# Fitting an antibody Fv to a DinB-like protein

The binder covers a mostly helical surface of a DinB-like domain-containing protein from Deinococcus. Histidines, arginines, leucines and a tryptophan line these helices, and a neighbouring stretch of strand and loop completes the site.

Target sequence: MTPRISELCALLQEANFDPWESVSSVLHLTGPRAERLKAHILETKQNDWKLIGSVVQVPLPPADLASMLEYELQVLRNLEDSSLDLPLQYCDREMTVAGMIRLSARHSVWHAGQMALKHLD

Starting Fv, heavy and light variable domains: VH: QVQLVQSGAEVKKPGSSVKVSCKASGGTNKDGPISWVRQAPGQGLEWMGGIVPIFETANYAQKFQGRVTITADESTSTAYMELSSLRSEDTAVYYCARTGYWMAPIEFWGQGTLVTVSS VL: DIVMTQSPDSLAVSLGERATINCKSSQSLYDEDFQGDSLAWYQQKPGQPPKLLIYWASTLKSGVPDRFSGSGSGTDFTLTISSLQAEDVAVYYCQQYYTDPYTFGQGTKVEIK

Folding the sequences together gives this model.
């Protein structure tokens, strides 16, 4: 694993699996609202990786959130370092695949935080 | 395309409250915050707070904390701003406004709602 | 809160001449993940809501005339109208969207000399 891939994997590991402030830390929440919000998080991640998939050969994203969190790390570990510099358009910005992965992780933490604030509703 | 339609002008007495609605249509961005921005006559733009519609989580500028309540009803695609304990300096045009993406500039503006506070 | 300071407060420019508006932020607006400055410029005419002109400091919004341009980075930003037209008479605001509360500059009124 190259230093760049290793750094991004550490970032995604924190965003997806940190015990305090990650997507996995809110997976246990239940109820119609929690399930709707988890479905939104899943859809967002699926769309992010479909966008990456437009410039890099990657497997189709899975259909459930728990599998999606593992998929992101498994796919990232197997990317070629040169793939990280490929350009794509995200939020009206030209980004690299590496930049997109950093923003996707940051967006996921933001989602988890929003969801944790509403879990008692 | 995104459209934001606000409720009509209001005249209020000091000490009362006002609740302005903002109905969004044409867009599907679930993460885009709806902001409330006011502009007193002859003055600049002032961000009051915002809400992320799908999570229904609101945040407020410090100046308005405690007097403003921002809510959203996802089922009707409508956001609300309620300002209480009105004073004459609260006379302003109140805009709802929306970003296209999370962490993006305000792109879409409602037509504005004039709130006049006078005795 | 990030304080946004515009200069000048008002500006009179002859038709066809260049208008330049400066905006300074109290801290850097550069977002390393987006690799860009979270700075927008708005035009507002009397009785109308603001209109987005420029975002990410230098990206021109679709449909905005190319006589408008934005430049700068970090804490110092500039809006330039290369050849002022009669319809450009308005108040211009900079705004940061780096962190809440989102804050605006005080505005710069542009008039024809």
């Amino acid at each position: 694993m190259t230093p760049r891939i290793s750094e991004l994997c550490a970032l995604l590991q924190e965003a997806n699996f940190d015990p305090w402030e990650s997507v996995s830390s809110v997976l246990h929440l239940t109820g119609p609202r929690a399930e709707r919000l988890k479905a939104h998080i899943l859809e967002t991640k699926q769309n992010d990786w479909k966008l990456i998939g437009s410039v890099v050969q990657v497997p189709l994203p899975p259909a459930d959130l728990a599998s999606m969190l593992e998929y992101e790390l498994q796919v990232l570990r197997n990317l070629e370092d040169s793939s990280l510099d490929l350009p794509l358009q995200y939020c009206d910005r030209e980004m690299t695949v590496a930049g997109m992965i950093r923003l996707s992780a940051r967006h996921s933490v933001w989602h988890a935080g929003q969801m944790a604030l509403k879990h008692l509703d | 395309q995104v459209q934001l339609v606000q409720s009509g002008a209001e005249v209020k007495k000091p000490g009362s409250s006002v609740k302005v609605s903002c109905k969004a249509s044409g867009g599907t961005n679930k993460d885009g915050p709806i902001s409330w921005v006011r502009q007193a006559p002859g003055q600049g733009l002032e961000w009051m707070g915002g809400i992320v519609p799908i999570f229904e989580t609101a945040n407020y500028a410090q100046k308005f904390q405690g007097r403003v309540t921002i809510t959203a009803d996802e089922s009707t695609s409508t956001a609300y701003m309620e300002l209480s304990s009105l004073r004459s300096e609260d006379t302003a045009v109140y805009y709802c406004a929306r970003t296209g993406y999370w962490m993006a500039p305000i792109e879409f503006w409602g037509q504005g709602t004039l709130v006049t506070v006078s005795s | 809160d990030i304080v946004m300071t515009q200069s000048p407060d008002s500006l009179a420019v002859s038709l066809g001449e260049r208008a330049t508006i400066n905006c300074k932020s109290s801290q850097s607006l550069y977002d390393e993940d987006f690799q860009g400055d979270s700075l927008a410029w708005y035009q507002q005419k009397p009785g109308q809501p603001p209109k987005l002109l420029i975002y990410w400091a230098s990206t021109l919004k679709s449909g905005v005339p190319d006589r408008f341009s934005g430049s700068g980075s970090g804490t110092d930003f500039t809006l330039t109208i290369s050849s002022l037209q009669a319809e450009d008479v308005a108040v211009y605001y900079c705004q940061q969207y780096y962190t809440d509360p989102y804050t605006f500059g005080q505005g710069t009124k542009v008039e024809i000399k």

Numbering runs sequentially along each chain rather than following an antibody scheme. Every structure and every change in binding described here is computed, not measured. Each candidate is compared with its parent, the best design up to that point.

## 1. Heavy D31Q and light F34V

For the heavy D31Q/light F34V variant, predicted binding strength shrinks sharply. In the parent, heavy D31 in CDR-H1 hydrogen-bonds to target H40, H107 and H111. Light F34 in CDR-L1 rests against target Y90 and L103 and makes a backbone hydrogen bond to R93.

Glutamine removes the charge and valine the ring. The candidate cannot be placed reliably, so its contacts are unknown and either substitution could be responsible.

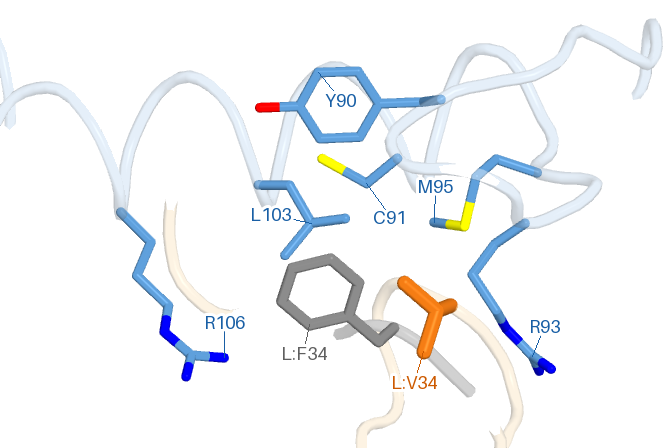
Light F34V, overlaid on the parent's pose, with the old side chain gray, the new one orange, and target residues including Y90 and L103 blue. The close-ups each come from a single predicted structure, whose polar contacts are dashed; a bond that most other predictions lack is treated as absent in the text.

## 2. Heavy Y101W and light F34P

Relative to the parent, heavy Y101W/light F34P makes a much poorer predicted binder. Heavy Y101 in CDR-H3 lies against target C91, where tryptophan would need more room. Proline at light 34 gives up the aromatic surface and constrains the backbone near target R93. No dependable pose emerges to test either explanation.

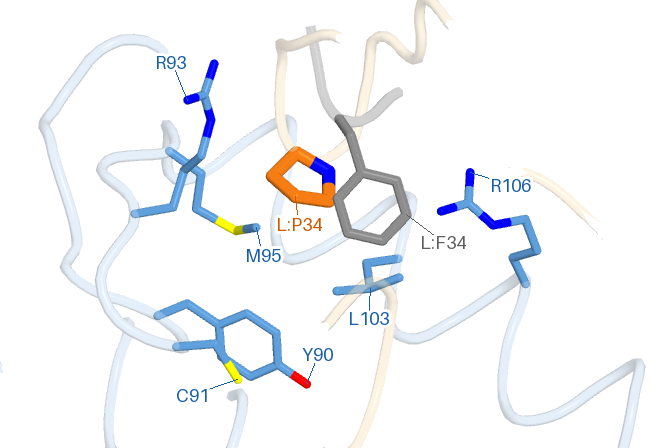
Light F34P with target Y90, R93 and L103.

## 3. Heavy T57V/W102E and light F34P

Should heavy T57V/W102E and light F34P be made, recognition is predicted to deteriorate badly. In the parent, heavy T57 in CDR-H2 hydrogen-bonds to target Q114, which a valine side chain cannot do. Heavy W102 in CDR-H3 lies against target R106 and H107 and hydrogen-bonds to the latter.

Glutamate might seem a good partner for arginine, but it sacrifices a broad ring. With the pose uncertain and light F34 also replaced, the causes cannot be separated.

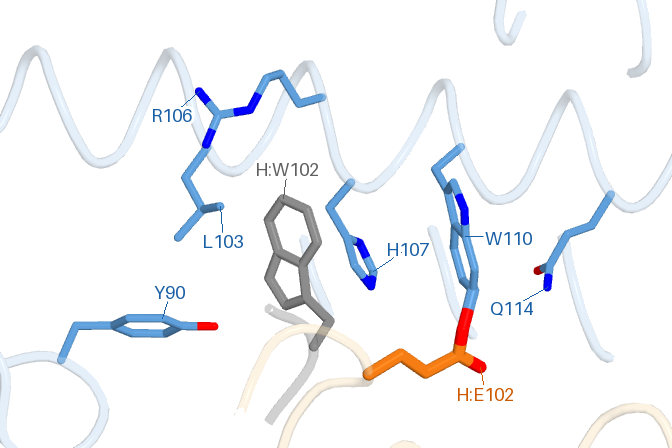
Heavy W102E with target R106, H107 and W110.

## 4. Heavy D31E and light F34D/G36V

The candidate is heavy D31E with light F34D/G36V, and it is predicted to bind far more loosely than the parent. Glutamate keeps the charge of heavy D31 but extends its reach, which may misalign it with the target histidines. Light F34D puts a charge where a hydrophobic ring sat, while G36V adds bulk to a residue that only grazes target R93. These remain inferences, since the model finds no convincing placement.

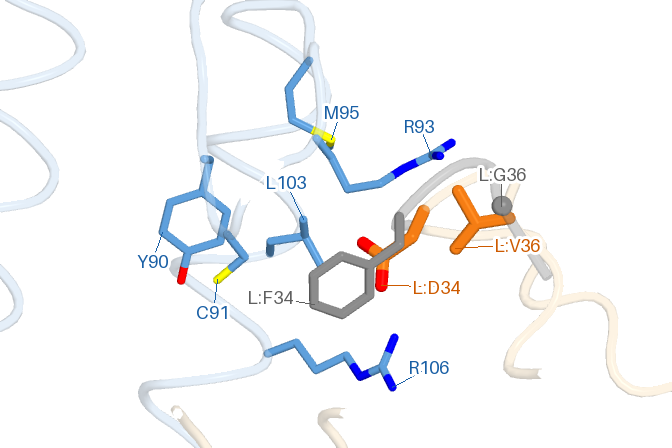
Light F34D/G36V, overlaid on the parent's pose, with target Y90, R93 and L103.

## 5. Heavy F55S/A104G and light E32I

For heavy F55S/A104G with light E32I, the predicted call is better. Heavy F55 in CDR-H2 lies against target L37, H40, H111, Q114 and M115. Serine retains contact with L37 and Q114, keeps the backbone hydrogen bond to R33, and adds a hydrogen bond to Q114.

Nearby, heavy I54 gains packing and a backbone hydrogen bond with target R36, perhaps because the smaller neighbour lets the loop settle differently. The heavy E56 salt bridge to target R33 and the heavy T57 hydrogen bond to Q114 disappear.

Heavy 104 and light 32 have no lasting target contact before or after, though they could act through loop shape. All three substitutions pass together into the new parent.

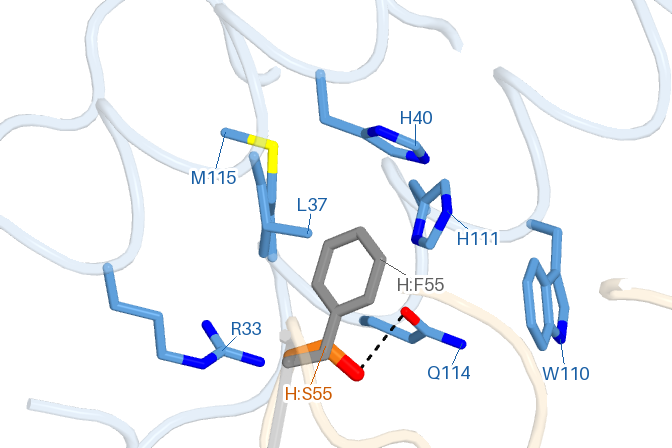
Heavy F55S with target R33, L37 and Q114.

## 6. Heavy T57N and light W56Q

With heavy T57N/light W56Q, predicted binding strength falls. Heavy T57 now hydrogen-bonds to target R33 and touches Q114, whereas asparagine keeps only the Q114 contact. In CDR-L2, glutamine stays against target R93, as light W56 does, and adds a hydrogen bond to it.

That new bond may not repay the loss of the R33 bond or of a flat ring beside arginine. The parent is kept.

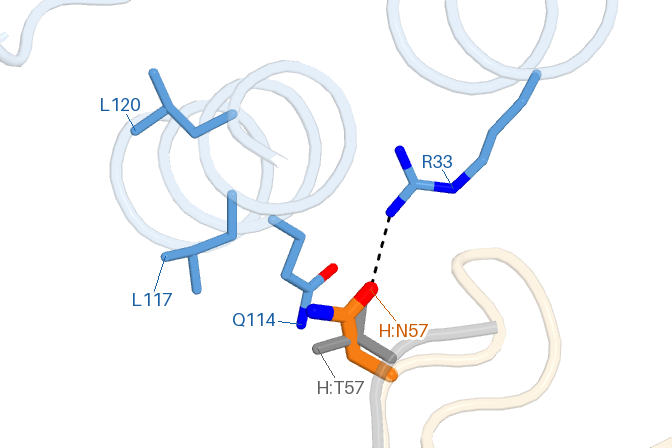
Heavy T57N with target R33 and Q114.

## 7. Light D33N/F34L/Y55E

Light D33N/F34L/Y55E makes the Fv a poorer predicted binder than its parent. Light D33 in CDR-L1 forms a salt bridge with target R106 and touches L103. Neutral asparagine merely rests against R106. Leucine at light 34 preserves the L103 contact and the backbone bond to target R93, although light Q35 loses its own backbone bond to R93.

Light Y55, in the framework, only brushes target D92, and glutamate loses even that. The missing salt bridge is a plausible cause, but it is not tested alone.

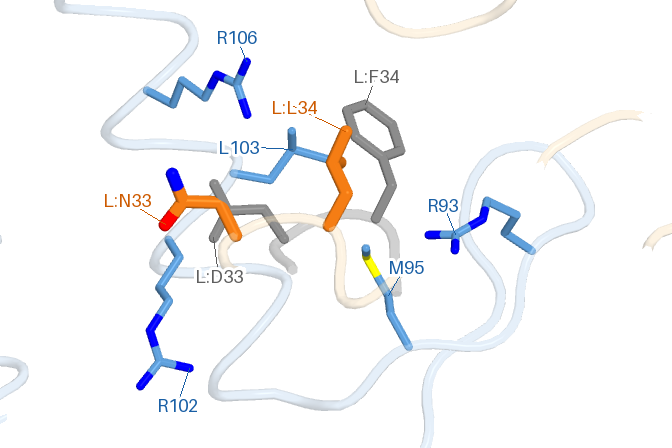
Light D33N/F34L with target R93, L103 and R106.

## 8. Heavy W102S and light T59W

If heavy W102S/light T59W is introduced, recognition is expected to deteriorate greatly. The parent's heavy W102 spans target R106, H107 and W110, a surface serine is too small to cover. Light T59 in CDR-L2 scarcely reaches target R93, and tryptophan could crowd that edge. The complex is too uncertain to show which matters.

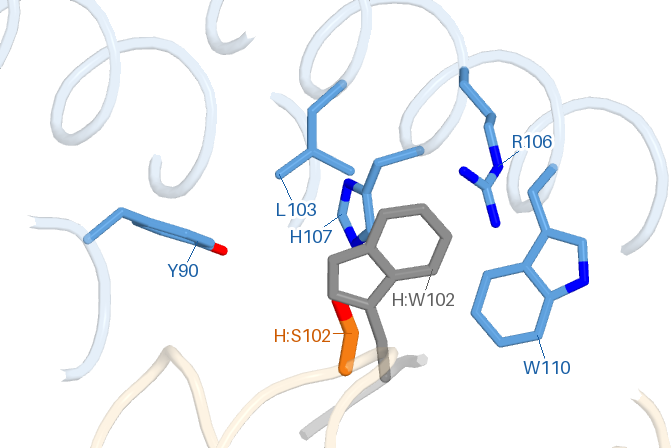
Heavy W102S with target R106, H107 and W110.

## 9. Light D31E/P101Y

Here light D31E/P101Y is evaluated, and the result is a tighter predicted binder than the parent. Light 31 in CDR-L1 keeps its salt bridge to target R106 with the longer acid. Light 101 in CDR-L3 makes no consistent target contact as either proline or tyrosine.

Around them, light D33 trades contact with target L103 for a salt bridge to R102, and heavy W102 gains contact with L103. A small adjustment of the loops may explain the gain. Both substitutions are carried forward.

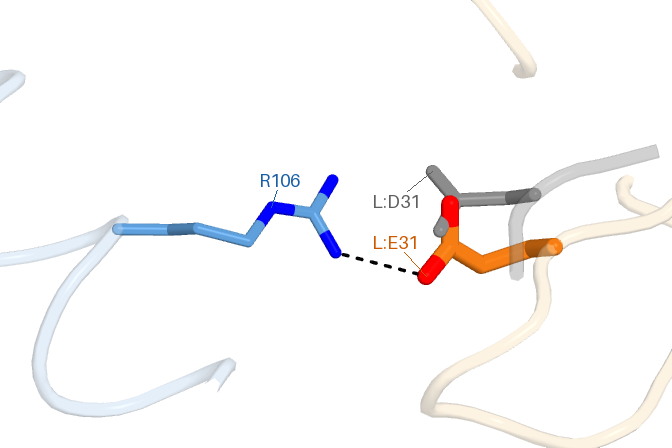
Light D31E with target R106.

## 10. Heavy S55F and light I32E/Y101P

For heavy S55F with light I32E/Y101P, the predicted call is far worse. All three restore starting residues. Phenylalanine cannot make the side-chain hydrogen bond from heavy S55 to target Q114, while neither light position has a persistent target contact in the parent.

No trustworthy pose is found. The result supports keeping the three as a group, and suggests that heavy A104G and light D31E, both still present, are not enough by themselves.

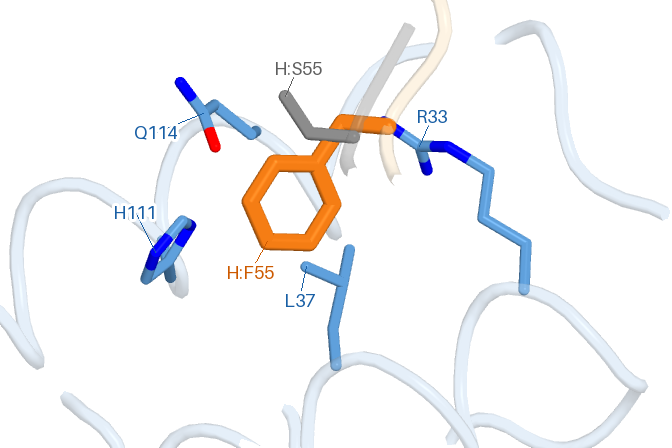
Heavy S55F, overlaid on the parent's pose, with target R33, L37 and Q114.

## 11. Heavy Y101W/W102I

For the heavy Y101W/W102I variant, computed binding strength shrinks greatly. Tryptophan at heavy 101 keeps the contact with target C91. Heavy W102, however, covers target L103, R106, H107 and W110, and isoleucine reaches only W110.

New polar contacts from heavy E56 and T57 to target R36 and R33, respectively, do not compensate. Hydrophobicity alone appears insufficient at heavy 102, although Y101W may share the blame.

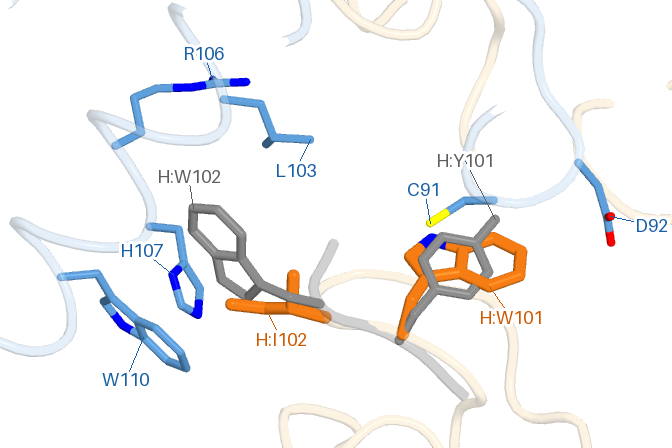
Heavy Y101W/W102I with target C91, R106, H107 and W110.

## 12. Heavy D31L/Y101D

Against the parent, heavy D31L/Y101D yields a much poorer predicted binder. Leucine is close to aspartate in size, but its side chain cannot hydrogen-bond to target H40, H107 or H111, and it holds no contact with the target. Aspartate at heavy 101 likewise loses target C91, possibly through its shorter reach or repulsion from neighbouring D92. Both positions disengage, so either may contribute.

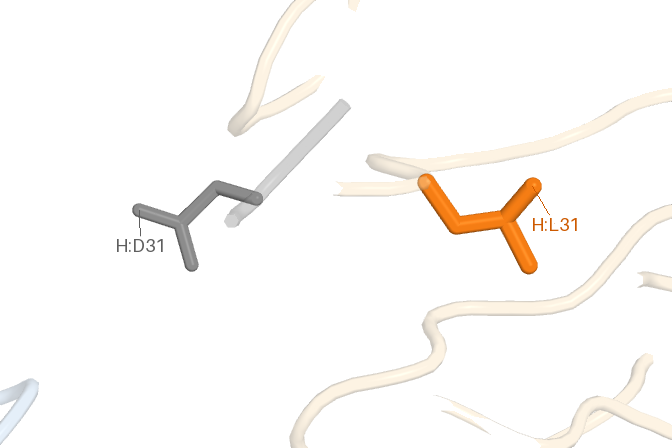
Heavy D31L, with the parent overlaid on the new pose and no target residue near enough to draw.

## 13. Heavy K30L/Y101W/W102F

Should heavy K30L/Y101W/W102F be made, predicted recognition will deteriorate steeply. Heavy K30 in CDR-H1 only skims target H40, and leucine loses that touch. Tryptophan at heavy 101 reaches target Y90 as well as C91. Phenylalanine at heavy 102 retains target L103, H107 and W110 but misses R106, and the light D33 salt bridge to R102 also goes.

The full tryptophan ring may matter at heavy 102, but these modest contact changes do not fully explain so large a drop.

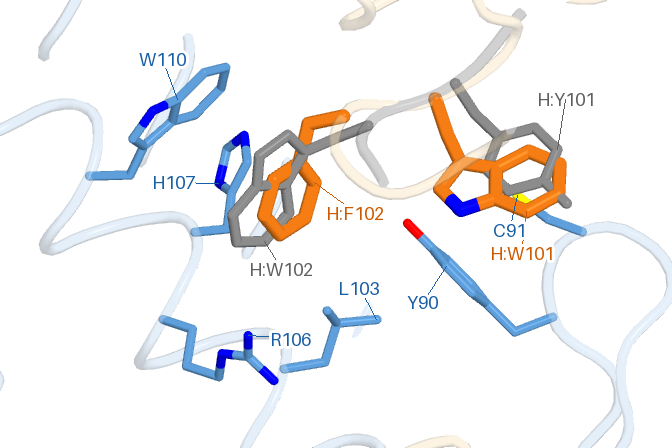
Heavy Y101W/W102F with target Y90, C91, R106 and H107.

## 14. Heavy W102F and light F34D/T59E

The candidate combining heavy W102F with light F34D/T59E is predicted to bind far more loosely than the parent. Here the parent's light F34 sits among target Y90, R93, M95 and L103, a largely nonpolar setting that probably suits aspartate poorly. Heavy W102F shrinks another contacting ring. Light T59E could in principle attract target R93, but no reliable pose shows it doing so.

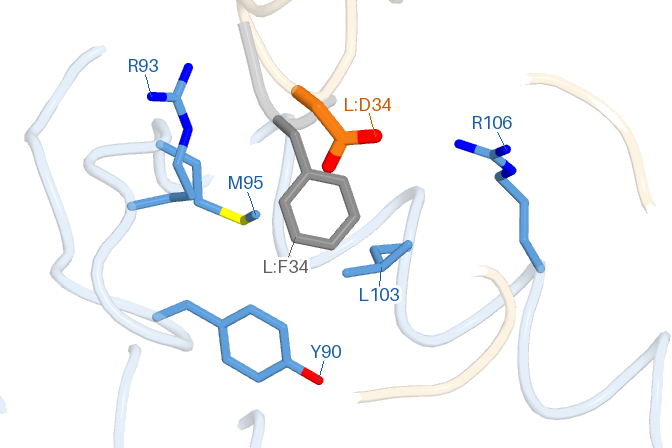
Light F34D, overlaid on the parent's pose, with target Y90, M95 and L103.

## 15. Heavy I54Y and light F34Y

For heavy I54Y/light F34Y, the computed call is much worse. Heavy I54 in CDR-H2 fits against target R36, L37 and H40, where tyrosine may be too bulky. Light F34Y adds only a hydroxyl, but that group needs space and a polar partner. The binding arrangement is unresolved, so neither substitution can be singled out.

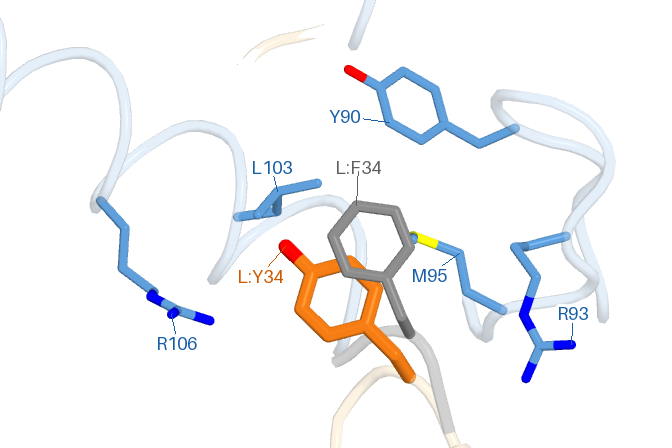
Light F34Y, overlaid on the parent's pose, with target Y90, M95 and L103.

## 16. Heavy G32A and light E31D

With heavy G32A/light E31D, predicted binding strength grows. Light 31 returns to aspartate and still forms its salt bridge with target R106, so either acid can serve. Heavy 32 stays out of regular contact, but alanine may stiffen CDR-H1 beside heavy D31, whose packing shifts from target H107 to H111.

Heavy T57 regains its hydrogen bond to target R33, and heavy Y101 gains one to D92, while light F34 loses contact with M95. Both substitutions are kept, with the credit undivided.

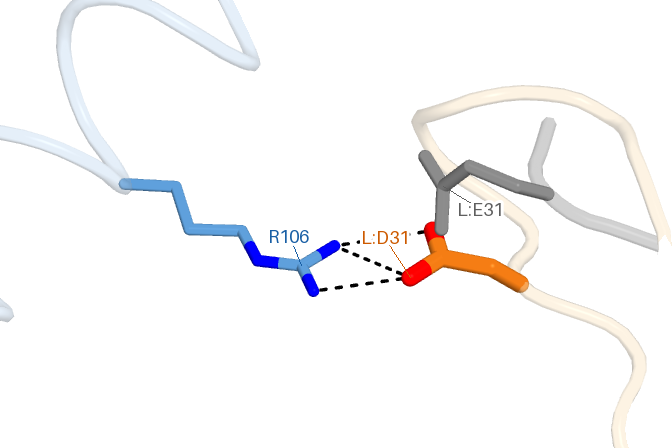
Light E31D with target R106.

## The resulting design

Candidate 16 is the best overall. It carries heavy G32A/F55S/A104G and light E32I/P101Y, has a confidently modelled interface, and is predicted to bind far better than the starting Fv.

Final sequences: VH: QVQLVQSGAEVKKPGSSVKVSCKASGGTNKDAPISWVRQAPGQGLEWMGGIVPISETANYAQKFQGRVTITADESTSTAYMELSSLRSEDTAVYYCARTGYWMGPIEFWGQGTLVTVSS VL: DIVMTQSPDSLAVSLGERATINCKSSQSLYDIDFQGDSLAWYQQKPGQPPKLLIYWASTLKSGVPDRFSGSGSGTDFTLTISSLQAEDVAVYYCQQYYTDYYTFGQGTKVEIK

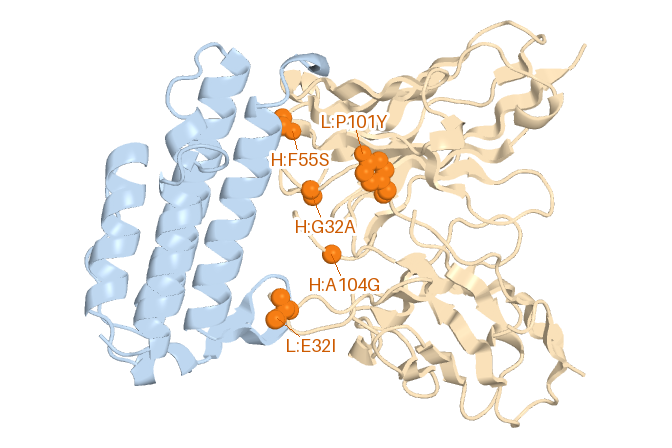
The final complex, with the target pale blue, the binder pale orange, and side chains that differ from the start as orange spheres.

## What this target wants

The predictions favor aspartate at heavy 31 among target H40, H107 and H111, tryptophan at heavy 102 across R106, H107 and W110, and phenylalanine at light 34 against Y90 and L103. Acids at light 31 and 33 suit target R106.

In CDR-H2, they favor heavy I54 against target R36 and L37, a small polar residue at heavy 55 beside Q114, and heavy T57 near R33. Heavy Y101 by target C91 and D92, and light W56 against R93, round out the interface.

The changes to avoid are replacing heavy D31, shrinking or charging the central aromatic residues, and neutralizing light D33. Favorable substitutions lie mostly at loop positions without direct contact. Because every candidate changes several residues, these preferences are inferred from combinations.